The target is a cyclic nucleotide-binding domain-containing protein from Negativicutes: MNDMTSELMGKSIYDFLSPEQRSRIPVAKINKNTVFIPAMAQENIDLYYILEGKVEVLSQAYNGRSFLVDALGPGEFVGKFSQMRKQNFYCEIKTNTSCTLLKLTEIKNELLNNERFLLFFYCKTSSRIYEMYKISMARTLFTYEELLAYYLLDLANEAGFIGDKDTTICLKTNISERQYYYLMKKFRNGQMISHDKKGIYILDLAGLQAIAANVIKFMKNRI

The starting design is a 63-residue minibinder: MDERTYKFGKQLAKLAVKAGFMSEEEVEDEADFVAENIDPERLEEAQEKSSDTSEVLKLMFEM

The site is mostly helical. Target residues Leu112, Leu118, Leu119, Phe120, Phe121, Tyr122 and Cys123 offer a largely hydrophobic surface, alongside the charged Glu115 and Arg116, while target loops supply Gln83, Met84 and Arg222. All structures and binding effects here come from computation, not experiment. Each round mutates the binder and compares it with the reference, meaning the best design so far.

Imagine a binder that differs from the starting design only by Asp29Glu/Glu30Ala. How would its affinity compare?

Result: Far lower predicted affinity, with no reliable placement on the target. In the reference, binder Asp29 rests against target Arg222, while binder Glu30 forms a salt bridge with that arginine and hydrogen bonds with target Tyr122 and Ser126. Alanine's side chain can make none of these bonds, a plausible cause of the loss.

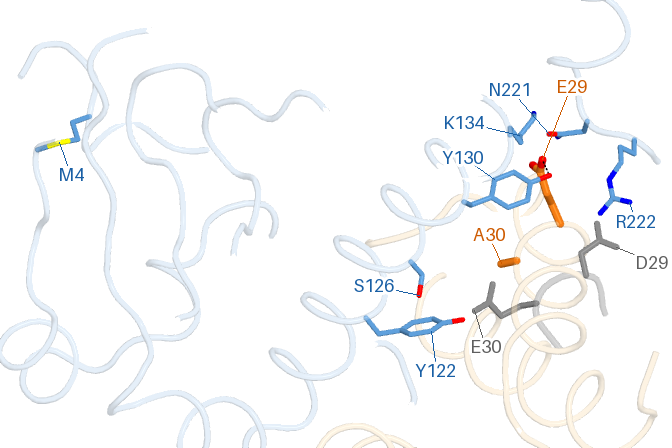
Asp29Glu/Glu30Ala, with old side chains in gray, new ones in orange, and target residues including Tyr122, Ser126 and Arg222 in blue. In every panel, a dashed line is a polar contact in that particular model; a bond that most other predictions lack is treated as absent in the text.

Is the Phe33Tyr/Glu36Asp variant worse at binding than the reference?

Result: Yes, it is predicted to be worse. Binder Phe33 lies across target Ser126, Ile129, Tyr130 and Tyr133, whereas tyrosine keeps only Tyr130. Binder position 36 has no stable contact either way, so the added hydroxyl may be what fits poorly.

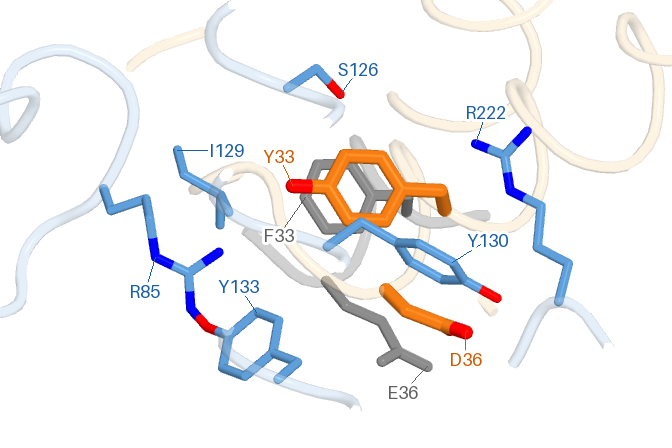
Phe33Tyr/Glu36Asp with target Ser126, Ile129, Tyr130 and Tyr133.

If the reference acquires Ala19Gln/Ser23His/Leu57Val, which direction would binding move?

Result: Sharply downward, the prediction says, and the binder's position becomes uncertain. In the reference, the backbone of binder Ala19 hydrogen bonds to target Arg116, binder Ser23 grazes target Glu7, and binder Leu57 sits against target Leu118 and Tyr122. Valine may be too short there, though any of the mutations could contribute.

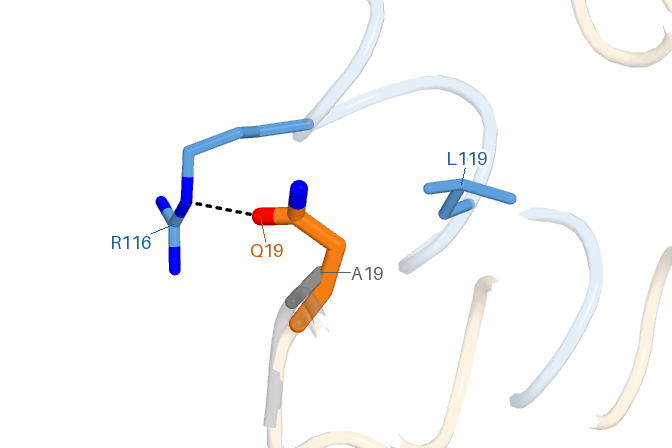
Ala19Gln beside target Arg116 and Leu119.

Could you check whether Ala16Ile/Glu62Gln gives the target a stronger partner?

Result: Yes, a stronger predicted partner, and it becomes the reference. Binder Ala16 only brushes target Leu119 and Cys123, but isoleucine settles against target Tyr122 and Cys123, probably filling spare hydrophobic space. Binder Gln62 touches target Leu112 more lightly than the glutamate does. Elsewhere, binder Gly20 gains a backbone hydrogen bond to target Thr5, while binder Phe21 leaves target Lys11 and Phe16. Neither mutation can take sole credit.

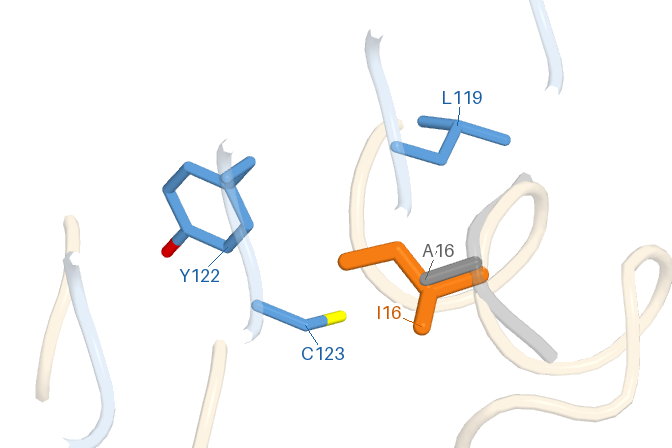
Ala16Ile with target Leu119, Tyr122 and Cys123.

Picture this new reference with Ala19Lys/Glu26Asp/Lys58Leu. How would its affinity compare?

Result: Much lower computed affinity. Binder Lys19 gains a salt bridge to target Glu115 and contact with Leu119, but loses the backbone bond to Arg116. Binder Leu58 gives up the lysine's hydrogen bond to target Asn113 and its contact with Leu118, while binder position 26 stays marginal. A new salt bridge need not repay what is lost around it.

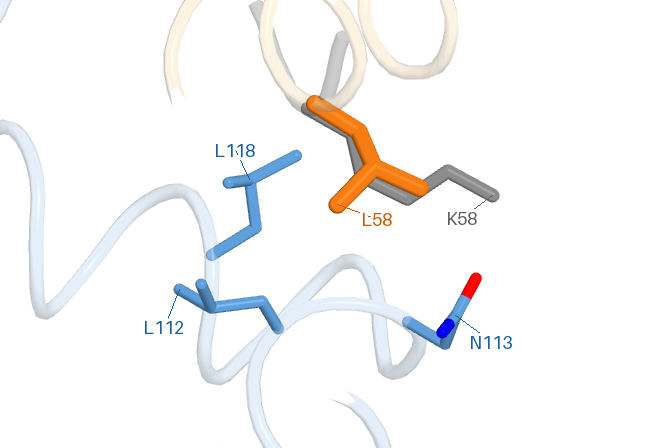
Lys58Leu near target Leu112, Asn113 and Leu118.

Does the Asp29Ala/Ile38Val/Asp39Asn variant bind worse than the reference?

Result: No, they are predicted to be comparable, and the reference stays. Binder Ala29 still meets target Arg222, so a negative charge seems unnecessary there. Binder Val38 loosens its hold on target Met84, while binder Asn39 keeps the backbone bond to that methionine and adds contact with target Arg85. New hydrogen bonds to target Lys86 and Gln83 bring no net gain.

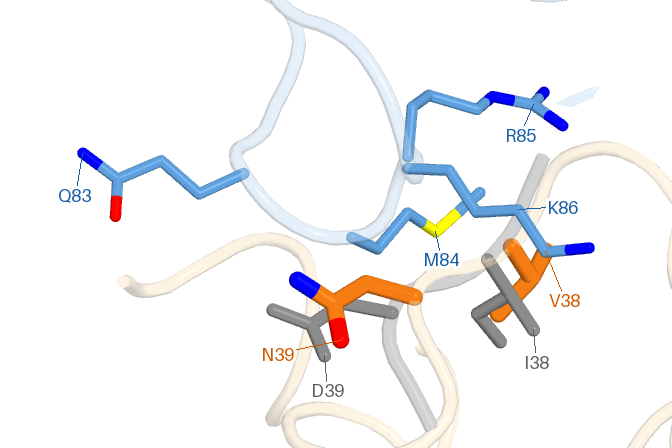
Ile38Val/Asp39Asn alongside target Gln83, Met84, Arg85 and Lys86.

Suppose the reference takes on Ile16Tyr/Phe21Glu. Which way would binding go?

Result: Steeply downward in the prediction, with no dependable bound arrangement. Binder Phe21 normally nestles among target Leu8, Arg116, Leu119 and Phe120, and burying a charge in those largely oily surroundings is probably costly. Tyrosine at binder position 16 may also crowd target Tyr122 and Cys123.

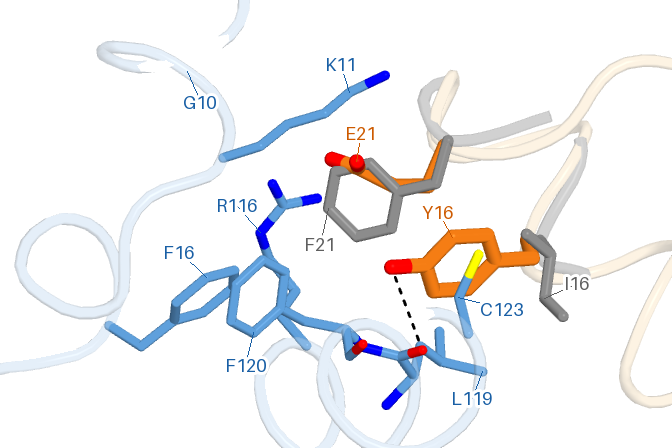
Ile16Tyr/Phe21Glu with target Arg116, Leu119, Phe120 and Cys123.

Can you tell whether Ile38Leu/Leu57Tyr gives the target a stronger partner?

Result: No, a far weaker one is predicted, and its placement is unresolved. In the reference, binder Ile38 contacts target Met84, and binder Leu57 contacts target Leu118 and Tyr122. Replacing isoleucine with leucine is the milder change, so suspicion falls on the bulky, more polar tyrosine.

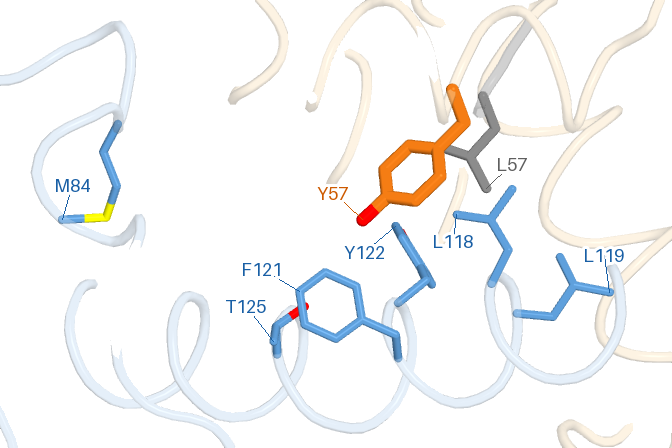
Leu57Tyr among target Leu118, Phe121 and Tyr122.

Imagine a version differing from the reference only by Ala19Phe/Ile38Lys/Arg42Glu. How would its affinity compare?

Result: Far lower modelled affinity, without a trustworthy structure of the complex. A large ring arrives where binder Ala19 bonds to target Arg116, a charge replaces the hydrophobic partner of target Met84, and another charge reverses near target Lys86. Any of these could be disruptive.

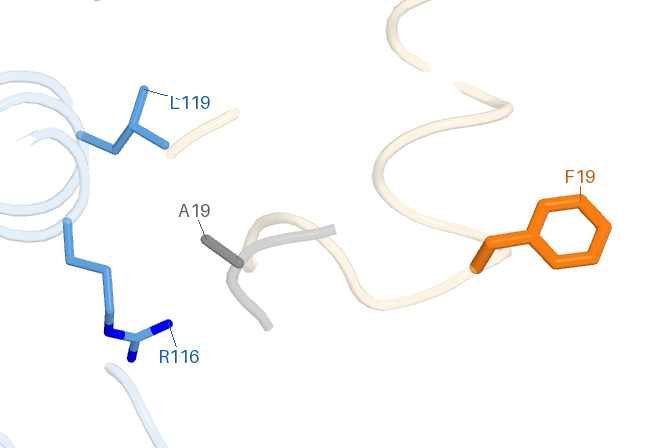
Ala19Phe, laid onto the reference's pose, with target Arg116 and Leu119.

Is the Leu12Val/Glu41Lys variant a poorer binder than the reference?

Result: Yes, poorer by prediction. Binder position 12 touches target Tyr122 as either leucine or valine, and binder position 41 has no lasting contact in either form. The contacts do not explain this loss.

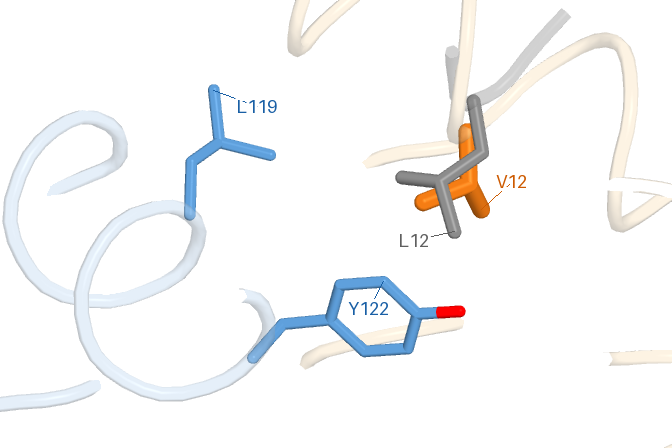
Leu12Val near target Leu119 and Tyr122.

If the reference picks up Glu26Lys/Glu30Phe/Leu57Trp, where would binding move?

Result: Far downward, as computed, with no convincing fit to the target. Phenylalanine cannot reproduce the hydrogen bond from binder Glu30 to target Tyr122, and tryptophan may overfill the space binder Leu57 occupies against the same tyrosine. Binder Glu26 only skims target Asn2 and Asp3 in the reference, making it a less obvious cause.

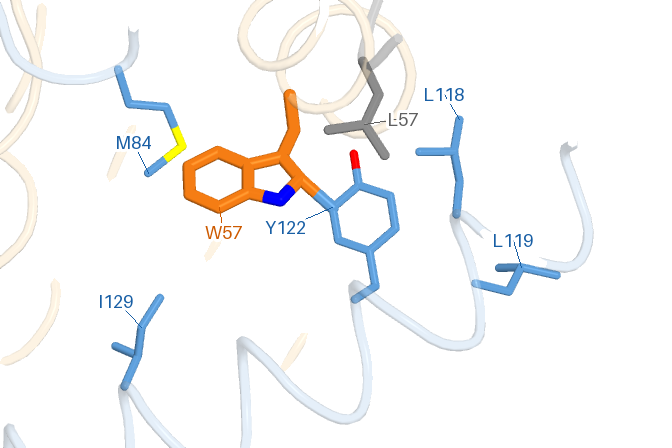
Leu57Trp with target Leu118, Leu119 and Tyr122.

Could you work out whether Asp39Asn/Leu57Phe makes a stronger partner for the target?

Result: No, a much weaker one is expected. Binder Phe57 keeps target Leu118 and Tyr122 and adds Leu119, yet nearby binder Ser54 and Lys58 lose their packing against target Glu115 and Leu112, respectively. Binder position 39 also loses its backbone bond to target Met84. Because Asp39Asn is tolerated in an earlier combination, the ring is the likelier culprit, perhaps by displacing its helix.

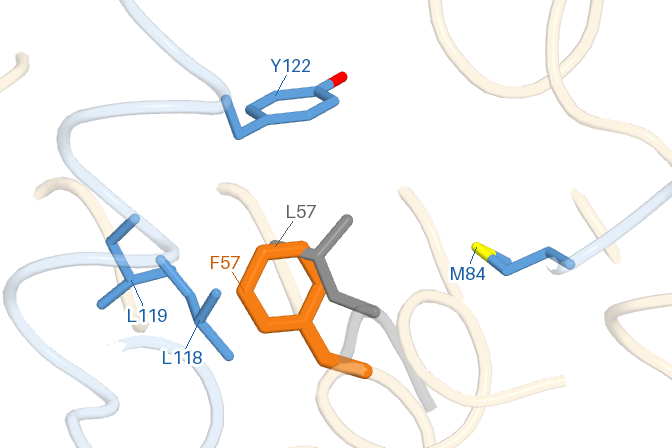
Leu57Phe beside target Met84, Leu118, Leu119 and Tyr122.

Consider the reference with only Ala19Lys/Glu41Met changed. How would its affinity compare?

Result: Lower predicted affinity. Binder Lys19 again trades the backbone bond to target Arg116 for a salt bridge with Glu115, and binder Phe21 loses target Arg116 and Phe120. Binder position 41 still has no regular partner, which suggests that the lysine unsettles the neighboring loop.

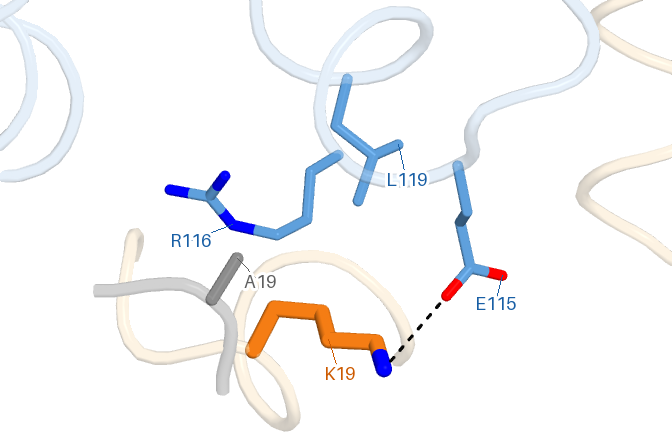
Ala19Lys with target Glu115, Arg116 and Leu119.

Is Leu15Ile/Gln62Ser worse at binding than the reference?

Result: Yes, it is computed to be worse. Binder Ile15 keeps the leucine's contact with target Leu119, and binder Ser62 drops only a faint touch on target Asn109. The cost may be indirect, since binder Gly20 loses its bond to target Thr5 and binder Phe21 parts from target Arg116.

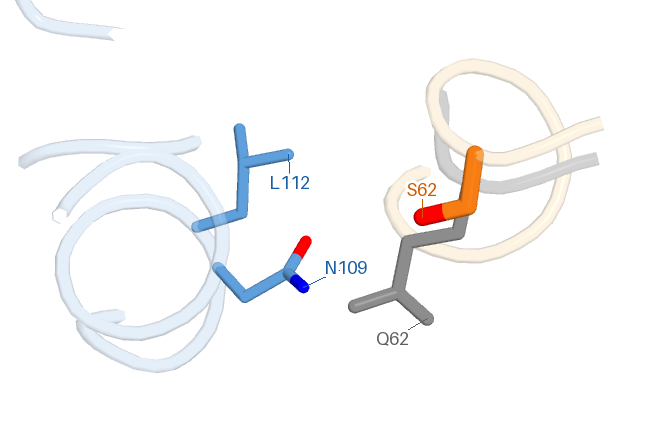
Gln62Ser near target Asn109 and Leu112.

Were the reference to acquire Met22Gln/Glu26His/Ile38Tyr, which direction would binding move?

Result: Probably nowhere; predicted binding stays flat, and the mutations are not kept. Binder Gln22 and His26 both come to rest on target Asp3, and binder Tyr38 reaches beyond target Met84 to Gln83 and Tyr122. Binder Phe33 meanwhile loses target Tyr133. Broader contact at one spot does not guarantee a better design.

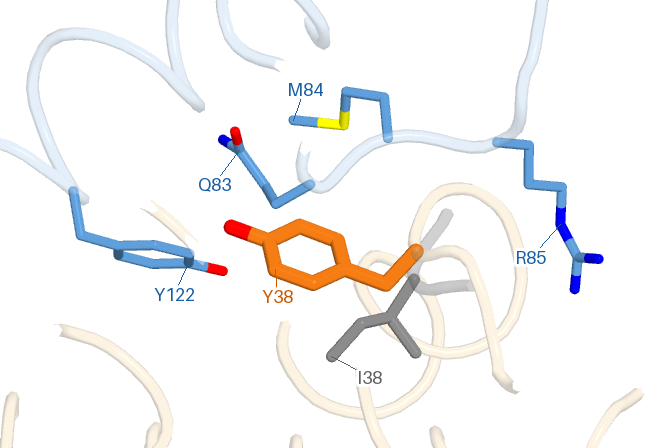
Ile38Tyr with target Gln83, Met84 and Tyr122.

Can you check whether Ile38Val/Arg42Tyr/Phe61Tyr gives the target a stronger partner?

Result: Yes, a stronger partner is predicted, and it becomes the reference. Binder Tyr61 keeps target Leu118 and Phe121, exchanges Gln83 and Tyr122 for Leu112, and gains a backbone hydrogen bond with target Lys108. Binder Tyr42 leans on target Gln83, which the arginine only grazes, and binder Val38 retains target Met84. Elsewhere, binder Glu26 bonds to the backbone of target Asp3, while binder Leu15 leaves target Leu119. The tyrosines plausibly help by combining flat packing surfaces with polar tips, but neither is tested alone.

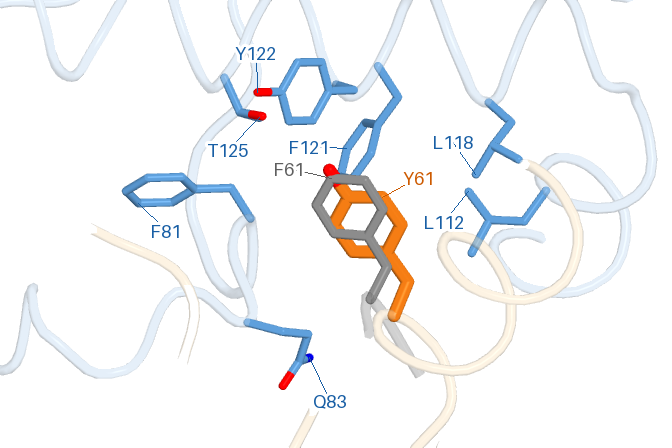
Phe61Tyr among target Leu112, Leu118, Phe121 and Tyr122.

Imagine adding Lys58Leu/Tyr61Met to this reference. How would its affinity compare?

Result: Lower modelled affinity. Binder Leu58 holds target Leu112 and Leu118 but loses the hydrogen bond to Asn113. Binder Met61 contacts target Phe121 and Tyr122 and makes a backbone bond with Ser82, giving up Lys108, Leu112 and Leu118. Bonds to target Thr5 and Asp3 also disappear, so the cost may be spread across the interface.

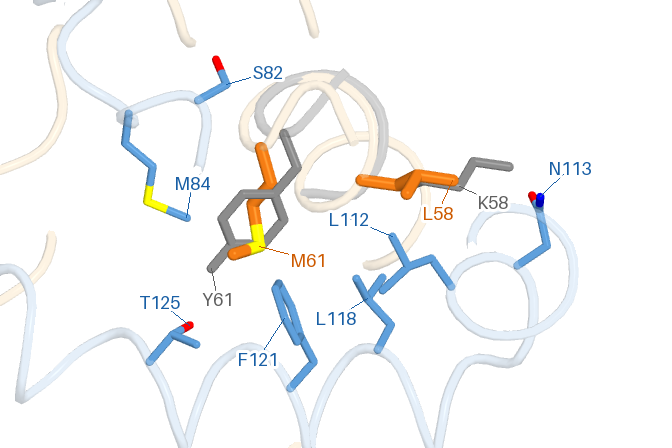
Lys58Leu/Tyr61Met, with the old binder laid onto the new pose, near target Ser82, Asn113 and Phe121.

Does Ala19Leu/Gly20Glu/Gln62Phe bind worse than the reference?

Result: Yes, far worse by prediction, and no clear binding mode emerges. In the reference, binder Ala19 and Gly20 bond through their backbones to target Arg116 and Thr5, and binder Gln62 lies against target Asn109. Glycine permits backbone shapes that other residues resist, so larger side chains may distort this turn, though the change at position 62 could also matter.

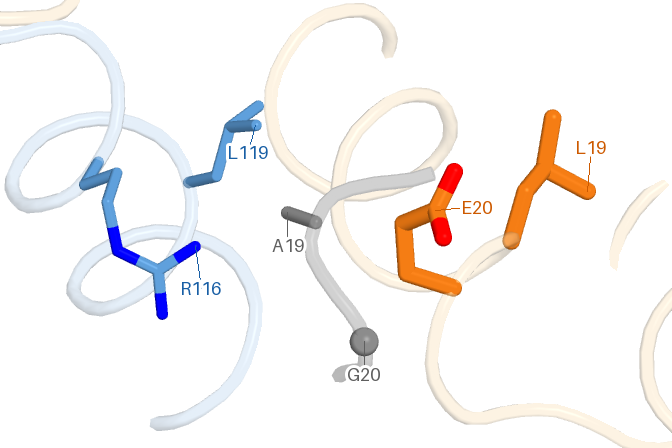
Ala19Leu/Gly20Glu, laid onto the reference's pose, with target Arg116 and Leu119.

The best design overall carries Ala16Ile/Ile38Val/Arg42Tyr/Phe61Tyr/Glu62Gln, has a confidently modelled interface, and is predicted to bind far better than the start: MDERTYKFGKQLAKLIVKAGFMSEEEVEDEADFVAENVDPEYLEEAQEKSSDTSEVLKLMYQM

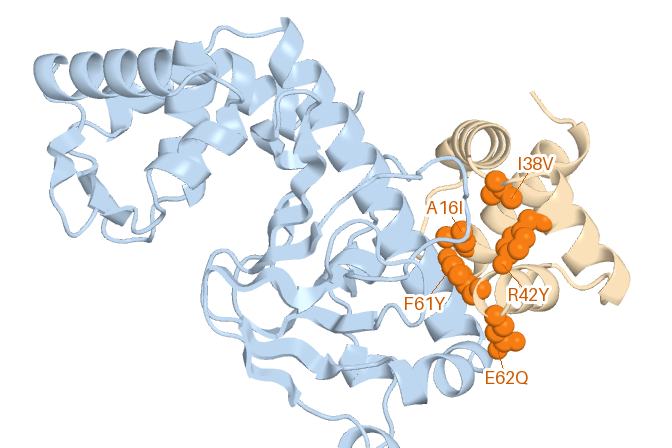
The whole final complex, with the target in pale blue, the binder in pale orange, and side chains that differ from the start as orange spheres.

The predictions favor well-sized hydrophobic side chains against the target stretch from Leu118 to Tyr130, although mutations always come in groups here, so each preference is an inference. On the binder, Leu12, Ile16 and Leu57 gather around target Tyr122, Phe21 covers target Leu119 and Phe120, and Phe33 covers target Ile129 and Tyr130. Binder Tyr61, against target Leu112, Leu118 and Phe121, is favored together with binder Tyr42, against target Gln83. Binder position 38, facing target Met84, accepts isoleucine, valine or tyrosine.

Around that core, the predictions favor binder residues that preserve hydrogen bonds: Glu30 for target Tyr122, Lys58 for target Asn113, and the small Ala19 and Gly20, whose backbones meet target Arg116 and Thr5. They argue against enlarging binder position 19, placing a charge at 21, adding a hydroxyl at 33, making 30 or 58 nonpolar, and replacing Leu57 with either the shorter valine or an aromatic ring.